Antibody Fv variants against a Streptomyces ABM domain protein

An arginine stands out at this site on an ABM domain-containing protein from Streptomyces. It sits in a loop between two glycines and a proline, with strands and a helix nearby. All structures and outcomes here are predictions from modeled target–binder complexes, not measurements.

Target: MAILMHATVPGITAEQYDALHAELLSIPGMFDGCLSHVCVVSPEGLDIYDVWESELHANVFAEKMMPVVEAQGWHSTGGRPEAFPVHNYGFPGITE

Starting Fv: VH: EVTLKESGPALVKPTQTLTLTCTFSGFSLSETLVEVGWIRQPPGKALEWLANILWFGFKFYNPSLKNRLTISKDTSKNQVVLTMTNMDPVDTATYYCARIYDREDVVWGQGTMVTVSS VL: DIQMTQSPSSLSASVGDRVTITCLASEDIRNDLAWYQQKPGKAPKLLIYAADNLESGVPSRFSGSGSGTDYTLTISSLQPEDFATYYCQQLYLFPDTFGGGTKVEIK

Modelled complex:
């Protein structure tokens, strides 16, 4: 069952996000099961919105991501993520 | 009624791995906004948070202990398991599991005393 | 990590006294604060959630107040059964840190 996830990451800049994201993209299979990824930048930090094919895919990603986060010296990743079962998922503006 | 019960060994030798099981009833870890966590308290000392697992499987650990801790869930058995590696006498404590709902309602188990000595 | 400084570490008071216990957070915790009572040999029991909400079944002499970084637990008229250690915990950001505790002794 697909899940929508939202995480707030206080105190992290767009530059820090870009560095982490670029590194994660270079790791084979890191985003397996990620259906969409959105990062919103605000003065307080980041808001991340992901849709994952399943809870398991999201959990595998989280476990693989944590060592990379630590290696880049991030110190505040302690916000509680929210998650919701997905009833419907699509891109209605895309006609392909 | 929400209840939680901790189980595991009362005595562990230094360097061994501790495995604790939290068995609960009155709720499911598949319910939205539910977390199950572990807290410990050395005799006569303050409470120390160890780890939480969220209903969708995300895990958070005490940073000072994270290389030693693993938390997991078995939703079908209504269980959460904590393992803690390389036990030392300073880890002697009462270990509690707790259910947190919506960052507000917290229900504790009765706790289990774990002594680490040779 | 958010540090929780709880004061005093202990106090003695008489039955009927008004008792206040404070927790100071190292940063704004958005009222995501719980207060617990713990009696010797027992698990902690939730008293107050979200800084100022009384948990069901808890006597009305207990109340919570505060915002931002400064939070207070008040016992309006101390009873003999209130002899216990009290803890705060922030639930805003992991790690969900506890205060150091306040031991309340009856004179």
């Amino acid at each position: 069952m697909a899940i929508l996830m939202h995480a707030t990451v206080p105190g992290i800049t767009a530059e820090q996000y870009d560095a982490l994201h670029a590194e994660l993209l270079s790791i084979p299979g890191m985003f397996d099961g990620c259906l969409s990824h959105v990062c919103v930048v605000s003065p307080e930090g980041l808001d991340i919105y992901d849709v994952w094919e399943s809870e398991l895919h999201a959990n595998v990603f989280a476990e693989k991501m944590m060592p990379v986060v630590e290696a880049q010296g991030w110190h505040s990743t302690g916000g509680r993520p929210e998650a919701f079962p997905v009833h419907n998922y699509g891109f209605p503006g895309i006609t392909e | 009624e929400v209840t939680l019960k901790e189980s595991g060994p009362a005595l562990v030798k230094p360097t061994q791995t501790l495995t604790l099981t939290c068995t609960f009833s009155g709720f499911s870890l598949s319910e939205t906004l539910v977390e199950v966590g572990w807290i410990r308290q050395p005799p006569g000392k303050a409470l120390e948070w160890l780890a939480n697992i969220l209903w969708f499987g995300f895990k958070f650990y005490n940073p000072s202990l994270k290389n030693r801790l693993t938390i997991s869930k078995d939703t079908s058995k209504n269980q959460v398991v904590l393992t803690m590696t390389n036990m030392d006498p300073v880890d002697t404590a009462t270990y509690y599991c707790a259910r947190i709902y919506d960052r507000e309602d917290v229900v504790w188990g009765q706790g289990t005393m774990v002594t680490v000595s040779s | 990590d958010i540090q929780m400084t709880q004061s005093p570490s202990s106090l003695s008071a008489s039955v009927g006294d008004r008792v206040t216990i404070t927790c100071l957070a190292s940063e704004d915790i958005r009222n995501d604060l719980a207060w617990y009572q713990q009696k010797p040999g027992k698990a902690p029991k939730l008293l107050i959630y979200a800084a100022d909400n009384l948990e069901s079944g808890v006597p009305s002499r207990f109340s919570g107040s505060g915002s931002g970084t400064d939070y207070t637990l008040t016992i309006s008229s101390l009873q003999p059964e209130d002899f216990a250690t009290y803890y705060c915990q922030q639930l805003y950001l992991f790690p969900d840190t506890f205060g150091g505790g306040t031991k309340v002794e009856i004179k």

H: and L: mark the binder's heavy and light chains, and target residues have no prefix. Numbering is sequential along each chain, with no antibody scheme applied.

At the start, R80 forms salt bridges with H:E35 and L:D96 and a hydrogen bond to the backbone of L:L91. CDR-H2 aromatics cover M5, A62, P81 and A83. Each trial modifies the incumbent, the best design so far.

Trial 1, H:F56I + H:F58A, is predicted to stabilize the complex. These CDR-H2 rings both lie against M5 and P81 beforehand, and the H:F56 backbone hydrogen-bonds to N59. Afterward the pose shifts, H:I56 rests on A62, and H:A58 has no consistent partner. Less bulk may let the loop settle better, though neither mutation is tested alone. Both carry forward.

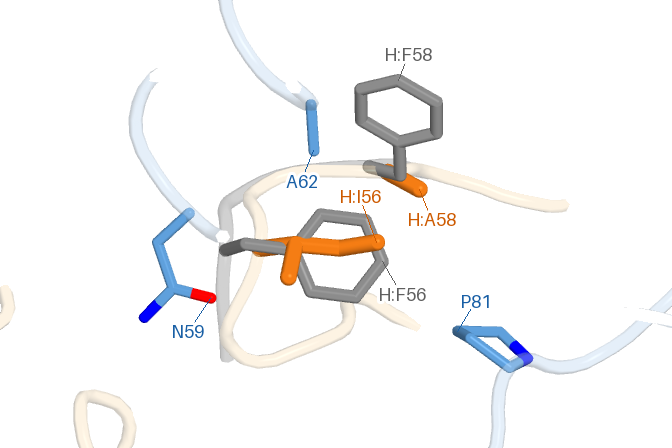
H:F56I + H:F58A near N59, A62 and P81, with the old binder overlaid on the new pose, old side chains gray, new ones orange and target residues blue. Dashes in these pictures mark polar contacts in a single prediction; some don't hold up in repeat predictions, and the text doesn't count them.

In trial 2, H:L33W + H:W55D is predicted to destabilize the complex. In CDR-H1, H:W33 keeps the leucine's contact with E82 but trades A83 for F84. H:D55 gives up the tryptophan's N59 hydrogen bond and P81 packing, and only grazes E55, a like charge. The binder shifts and H:T32 loses E55, suggesting a poorer fit against the helix.

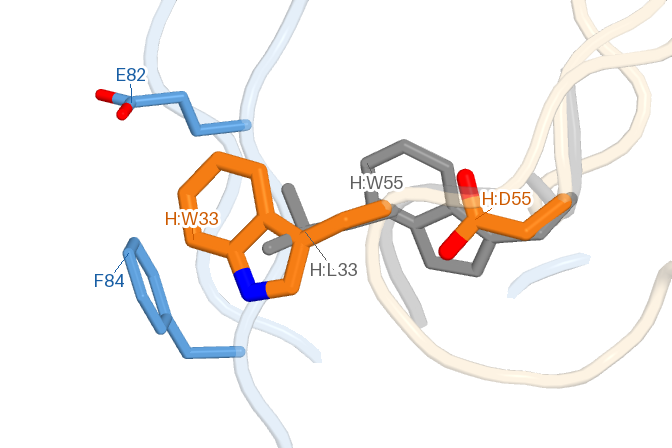
H:L33W + H:W55D with E82 and F84, the old binder overlaid on the new pose.

Trial 3 brings H:E35D + L:L91Y, and the prediction is destabilization. The shorter CDR-H1 acid loses its salt bridge to R80, while L:Y91 in CDR-L3 retains the backbone hydrogen bond. The pose moves, taking H:W55 off N59 and P81, which may matter more than the salt bridge. The incumbent stays.

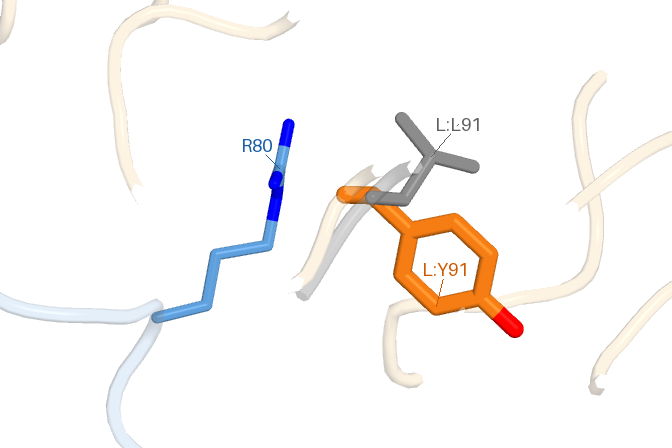
L:L91Y beside R80.

H:W55S + H:I56Y + L:L91Y, trial 4, is also predicted to destabilize the complex. Where the isoleucine meets A62, H:Y56 spreads across I3, M5, E55, N59 and A83. However, H:S55 lacks the tryptophan's P81 contact, and in the shifted pose H:R103 no longer lies against R80. Broader contact at one position apparently fails to offset losses elsewhere.

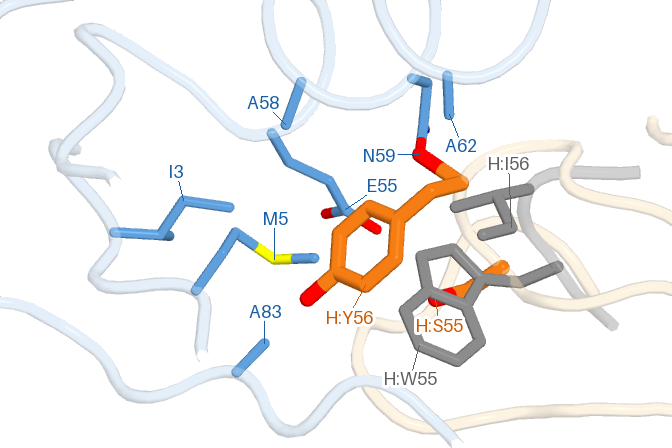
H:W55S + H:I56Y among I3, M5, E55, N59, A62 and A83.

For trial 5, H:R103K + L:L93S + L:D96E, the model predicts a destabilized complex. In CDR-H3, lysine still touches R80 but loses the arginine's hydrogen bond to that residue's backbone and its contact with E82. L:S93 lets go of P10 and G78, and the backbone bond between L:F94 and G78 disappears. L:E96 preserves the salt bridge, so conserving charge seems insufficient to hold this loop.

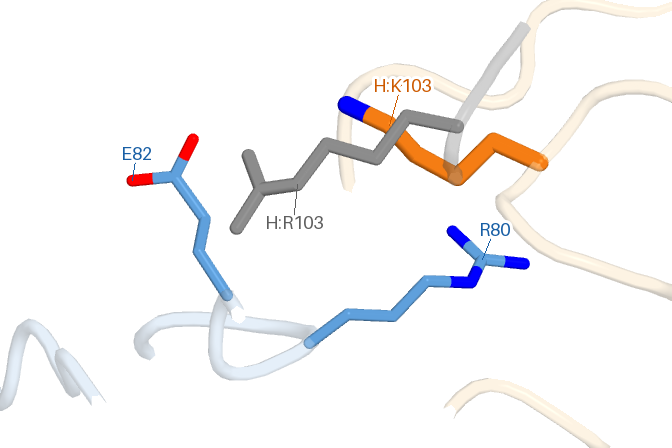
H:R103K beside R80 and E82.

Trial 6 is H:E35S alone, which is predicted to stabilize the complex. Serine gives up the glutamate's salt bridge and scarcely reaches R80. Meanwhile H:F60 gains contact with T77, and L:F94 moves its packing from G78 to G79. With L:D96 available to pair with R80, a second acid may cost more in crowding or desolvation than it returns. H:S35 joins the incumbent.

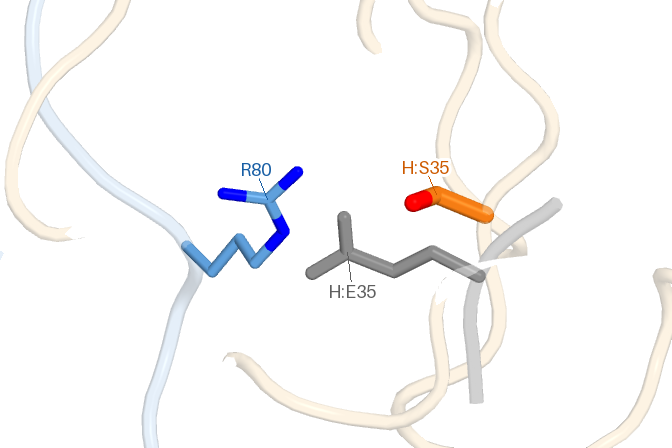
H:E35S beside R80.

Trial 7, H:A58N + H:K59R + L:L91I, is predicted to destabilize the complex strongly. H:N58 brushes M66 as the alanine does, H:R59 loses only a marginal contact with S76, and L:I91 keeps the backbone bond to R80. These small differences do not explain so large a penalty.

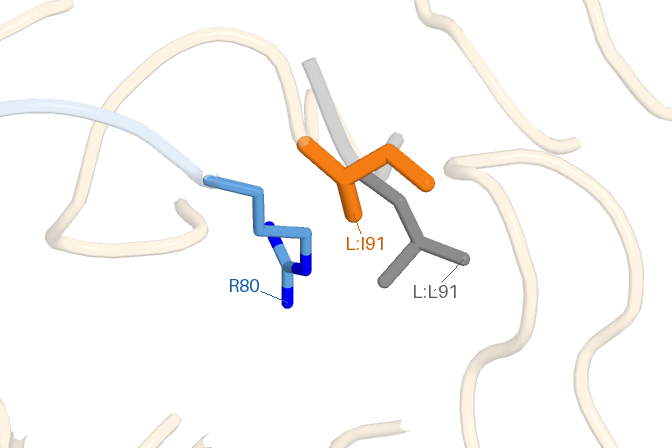
L:L91I beside R80.

With H:N52Q + L:L91Q + L:F94P in trial 8, strong destabilization is again predicted. The longer H:Q52 in CDR-H2 gains a hydrogen bond to R80, and L:Q91 keeps its backbone bond. Proline, which has no amide hydrogen, loses the L:F94 backbone bond to G78 along with the G79 contact. The pose shifts and H:F60 leaves S76 and T77. A looser hold along the target loop is a plausible cause.

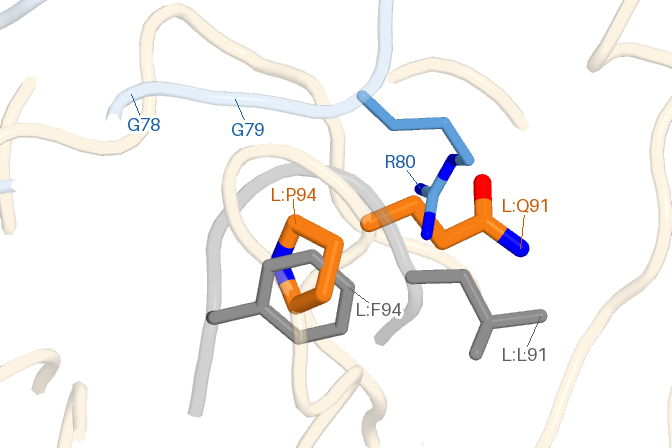
L:L91Q + L:F94P with G78, G79 and R80.

In trial 9, the single mutation H:I56S is predicted to destabilize the complex severely. Isoleucine sits against A62, whereas the serine variant cannot be placed reliably on the target. This suggests that the helix face needs a nonpolar partner larger than serine.

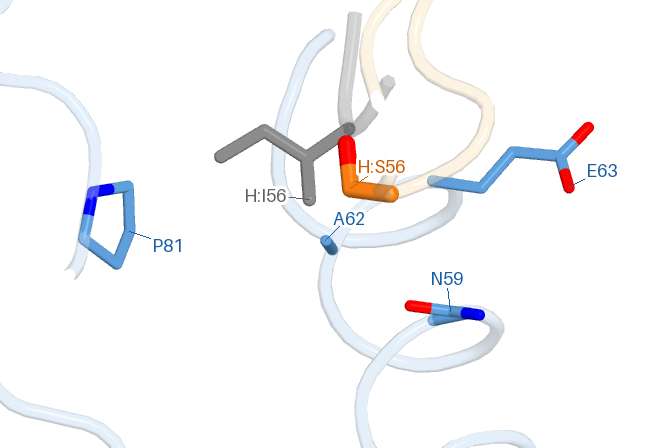
H:I56S near N59, A62, E63 and P81.

Trial 10 pairs H:S35R + H:R103N, with a large predicted destabilization. In the incumbent, H:R103 lies along R80, bonds to its backbone and forms a salt bridge with E82. The variant has no trustworthy pose, so its contacts are unknown. Asparagine cannot supply that salt bridge, and H:R35 would probably put bulk and positive charge beside R80.

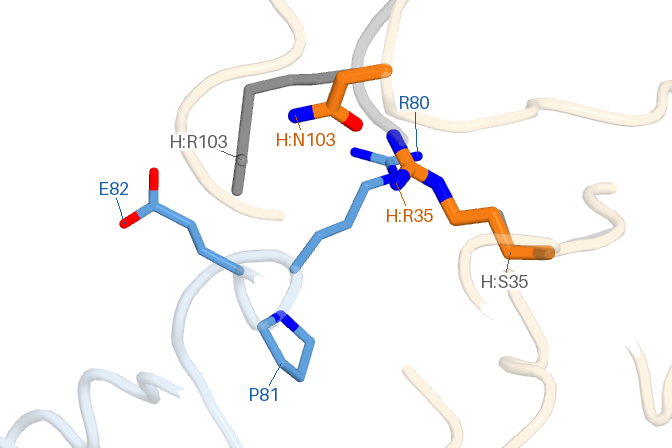
H:S35R + H:R103N with R80, P81 and E82, the variant overlaid on the earlier design's pose.

Trial 11, H:I100N, leaves predicted stability essentially unchanged. Either side chain at this CDR-H3 position only skims R80, which may be why exchanging a hydrophobic group for an amide matters little. The incumbent keeps H:I100.

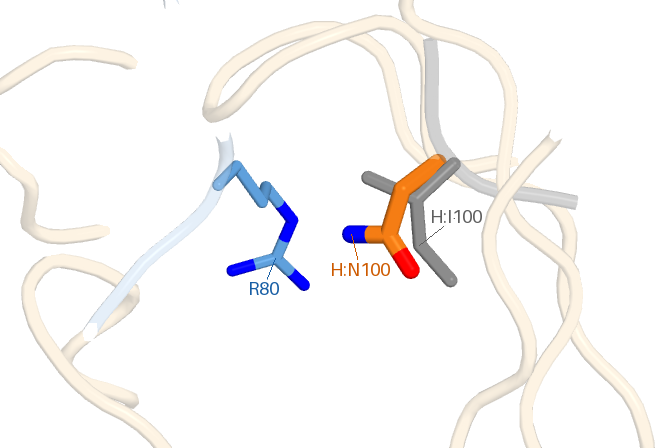
H:I100N near R80.

H:R103L + L:F94E, in trial 12, is predicted to destabilize the complex sharply. No dependable pose emerges. Leucine cannot reproduce the polar bonds from H:R103 to R80 and E82, and glutamate puts a charge where the L:F94 ring covers G79 and R80. Either change could be responsible.

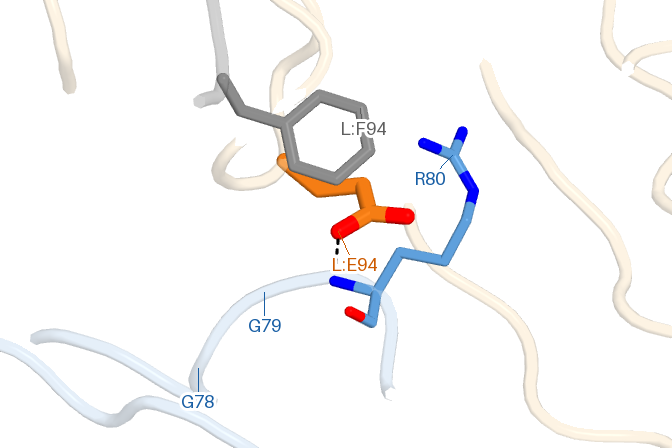
L:F94E with G78, G79 and R80.

Trial 13 introduces H:N52F + H:G57D and is predicted to destabilize the complex greatly. H:F52 presses on R80, which the asparagine hardly reaches, and H:D57 trades the glycine's faint M66 contact for a faint one with N59. The binder adopts a different pose, perhaps because the original cannot accommodate the ring or the loss of glycine's flexibility.

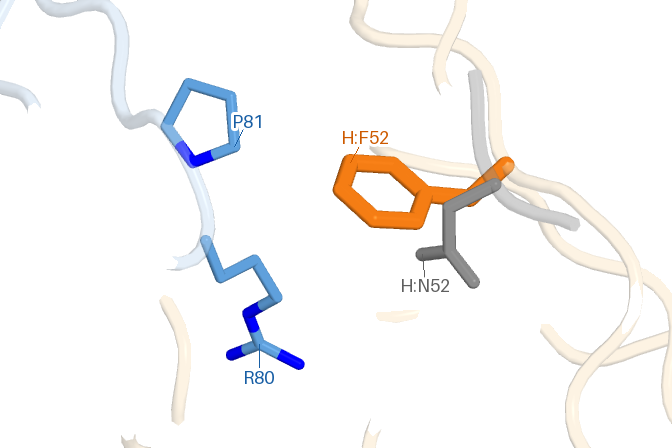
H:N52F with R80 and P81, the old binder overlaid on the new pose.

In trial 14, H:I56F + H:F60H + H:D102Y is predicted to stabilize the complex. H:F56 keeps A62 and extends to M66 and P81, while H:H60 retains S76 but not T77. In CDR-H3, H:Y102 preserves the backbone bond to R80 and replaces an acid with a ring that contacts and hydrogen-bonds to E82. R80 gains a bond from H:N52 and loses the one from L:L91. Fuller nonpolar coverage and a better partner for E82 may both contribute. All three mutations carry forward.

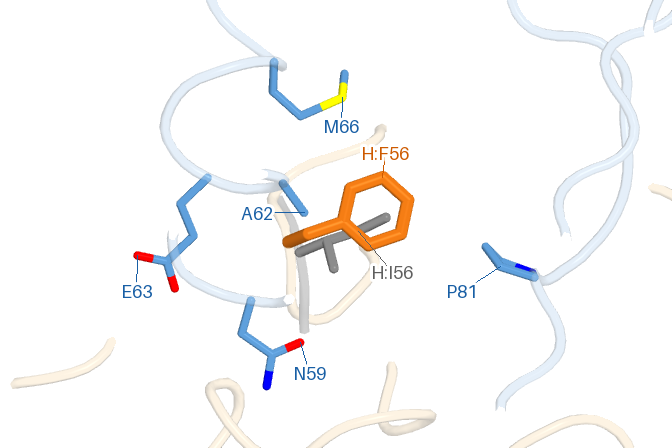
H:I56F among N59, A62, E63, M66 and P81.

Trial 15, H:S35E + H:N52Q, is predicted to destabilize the complex. Glutamate restores its salt bridge to R80, but H:Q52 loses the asparagine's hydrogen bond to that residue, and the backbone bond from H:Y102 also goes. As in trial 6, the extra acid appears not to pay its way, although its effect is not isolated here. The incumbent stands.

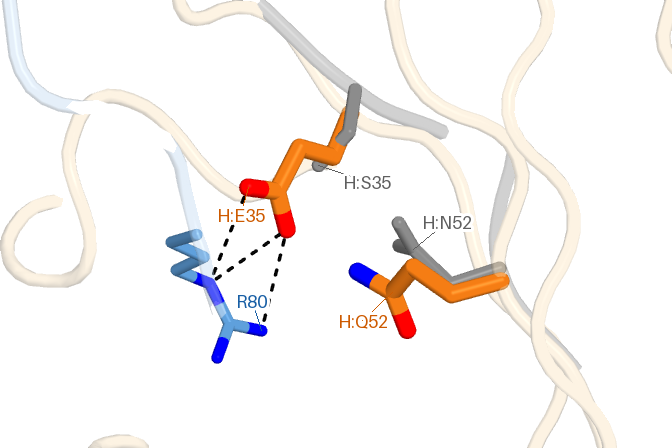
H:S35E + H:N52Q around R80.

The best design overall is that of trial 14, which differs from the start by H:E35S + H:F58A + H:F60H + H:D102Y, with H:F56 restored. Its complex is predicted to be far more stable than the starting one, and its interface is modeled with moderate confidence.

Final Fv: VH: EVTLKESGPALVKPTQTLTLTCTFSGFSLSETLVSVGWIRQPPGKALEWLANILWFGAKHYNPSLKNRLTISKDTSKNQVVLTMTNMDPVDTATYYCARIYYREDVVWGQGTMVTVSS VL: DIQMTQSPSSLSASVGDRVTITCLASEDIRNDLAWYQQKPGKAPKLLIYAADNLESGVPSRFSGSGSGTDYTLTISSLQPEDFATYYCQQLYLFPDTFGGGTKVEIK

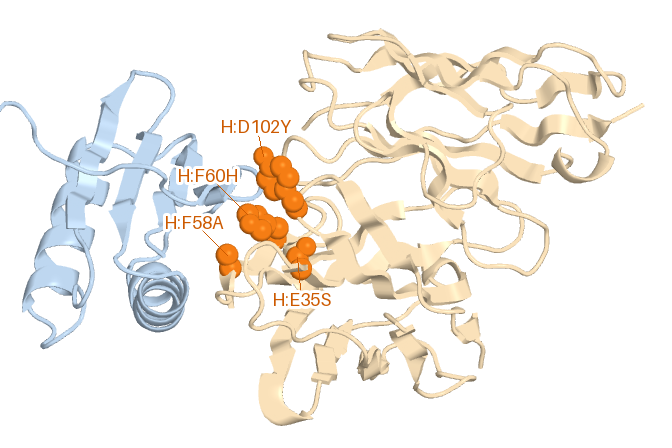
The whole final complex, with the target pale blue, the binder pale orange and side chains that differ from the start as orange spheres.

The predictions favor a binder that surrounds R80 with varied contacts: one acid at L:D96, hydrogen bonds from H:N52 and the H:Y102 backbone, and packing from H:R103 and L:F94, which also bond to the target loop's backbone. A small, neutral H:S35 is preferred to a second acid. Nearby, H:Y102 engages E82 and L:L93 covers G78.

Across M5, A62, M66 and P81, they favor large hydrophobic side chains at H:W55 and H:F56 beside a small H:A58, with H:T32 and H:W55 supplying hydrogen bonds to the helix. Single mutations support serine over glutamate at H:35 and isoleucine over serine at H:56, while the other preferences rest on combined changes or modeled contacts.

The predictions disfavor a small polar residue at H:56, and variants that put charge at H:35, enlarge H:N52, or replace H:W55, H:R103, L:L91 or L:F94. An added salt bridge or wider contact does not by itself ensure a more stable modeled complex.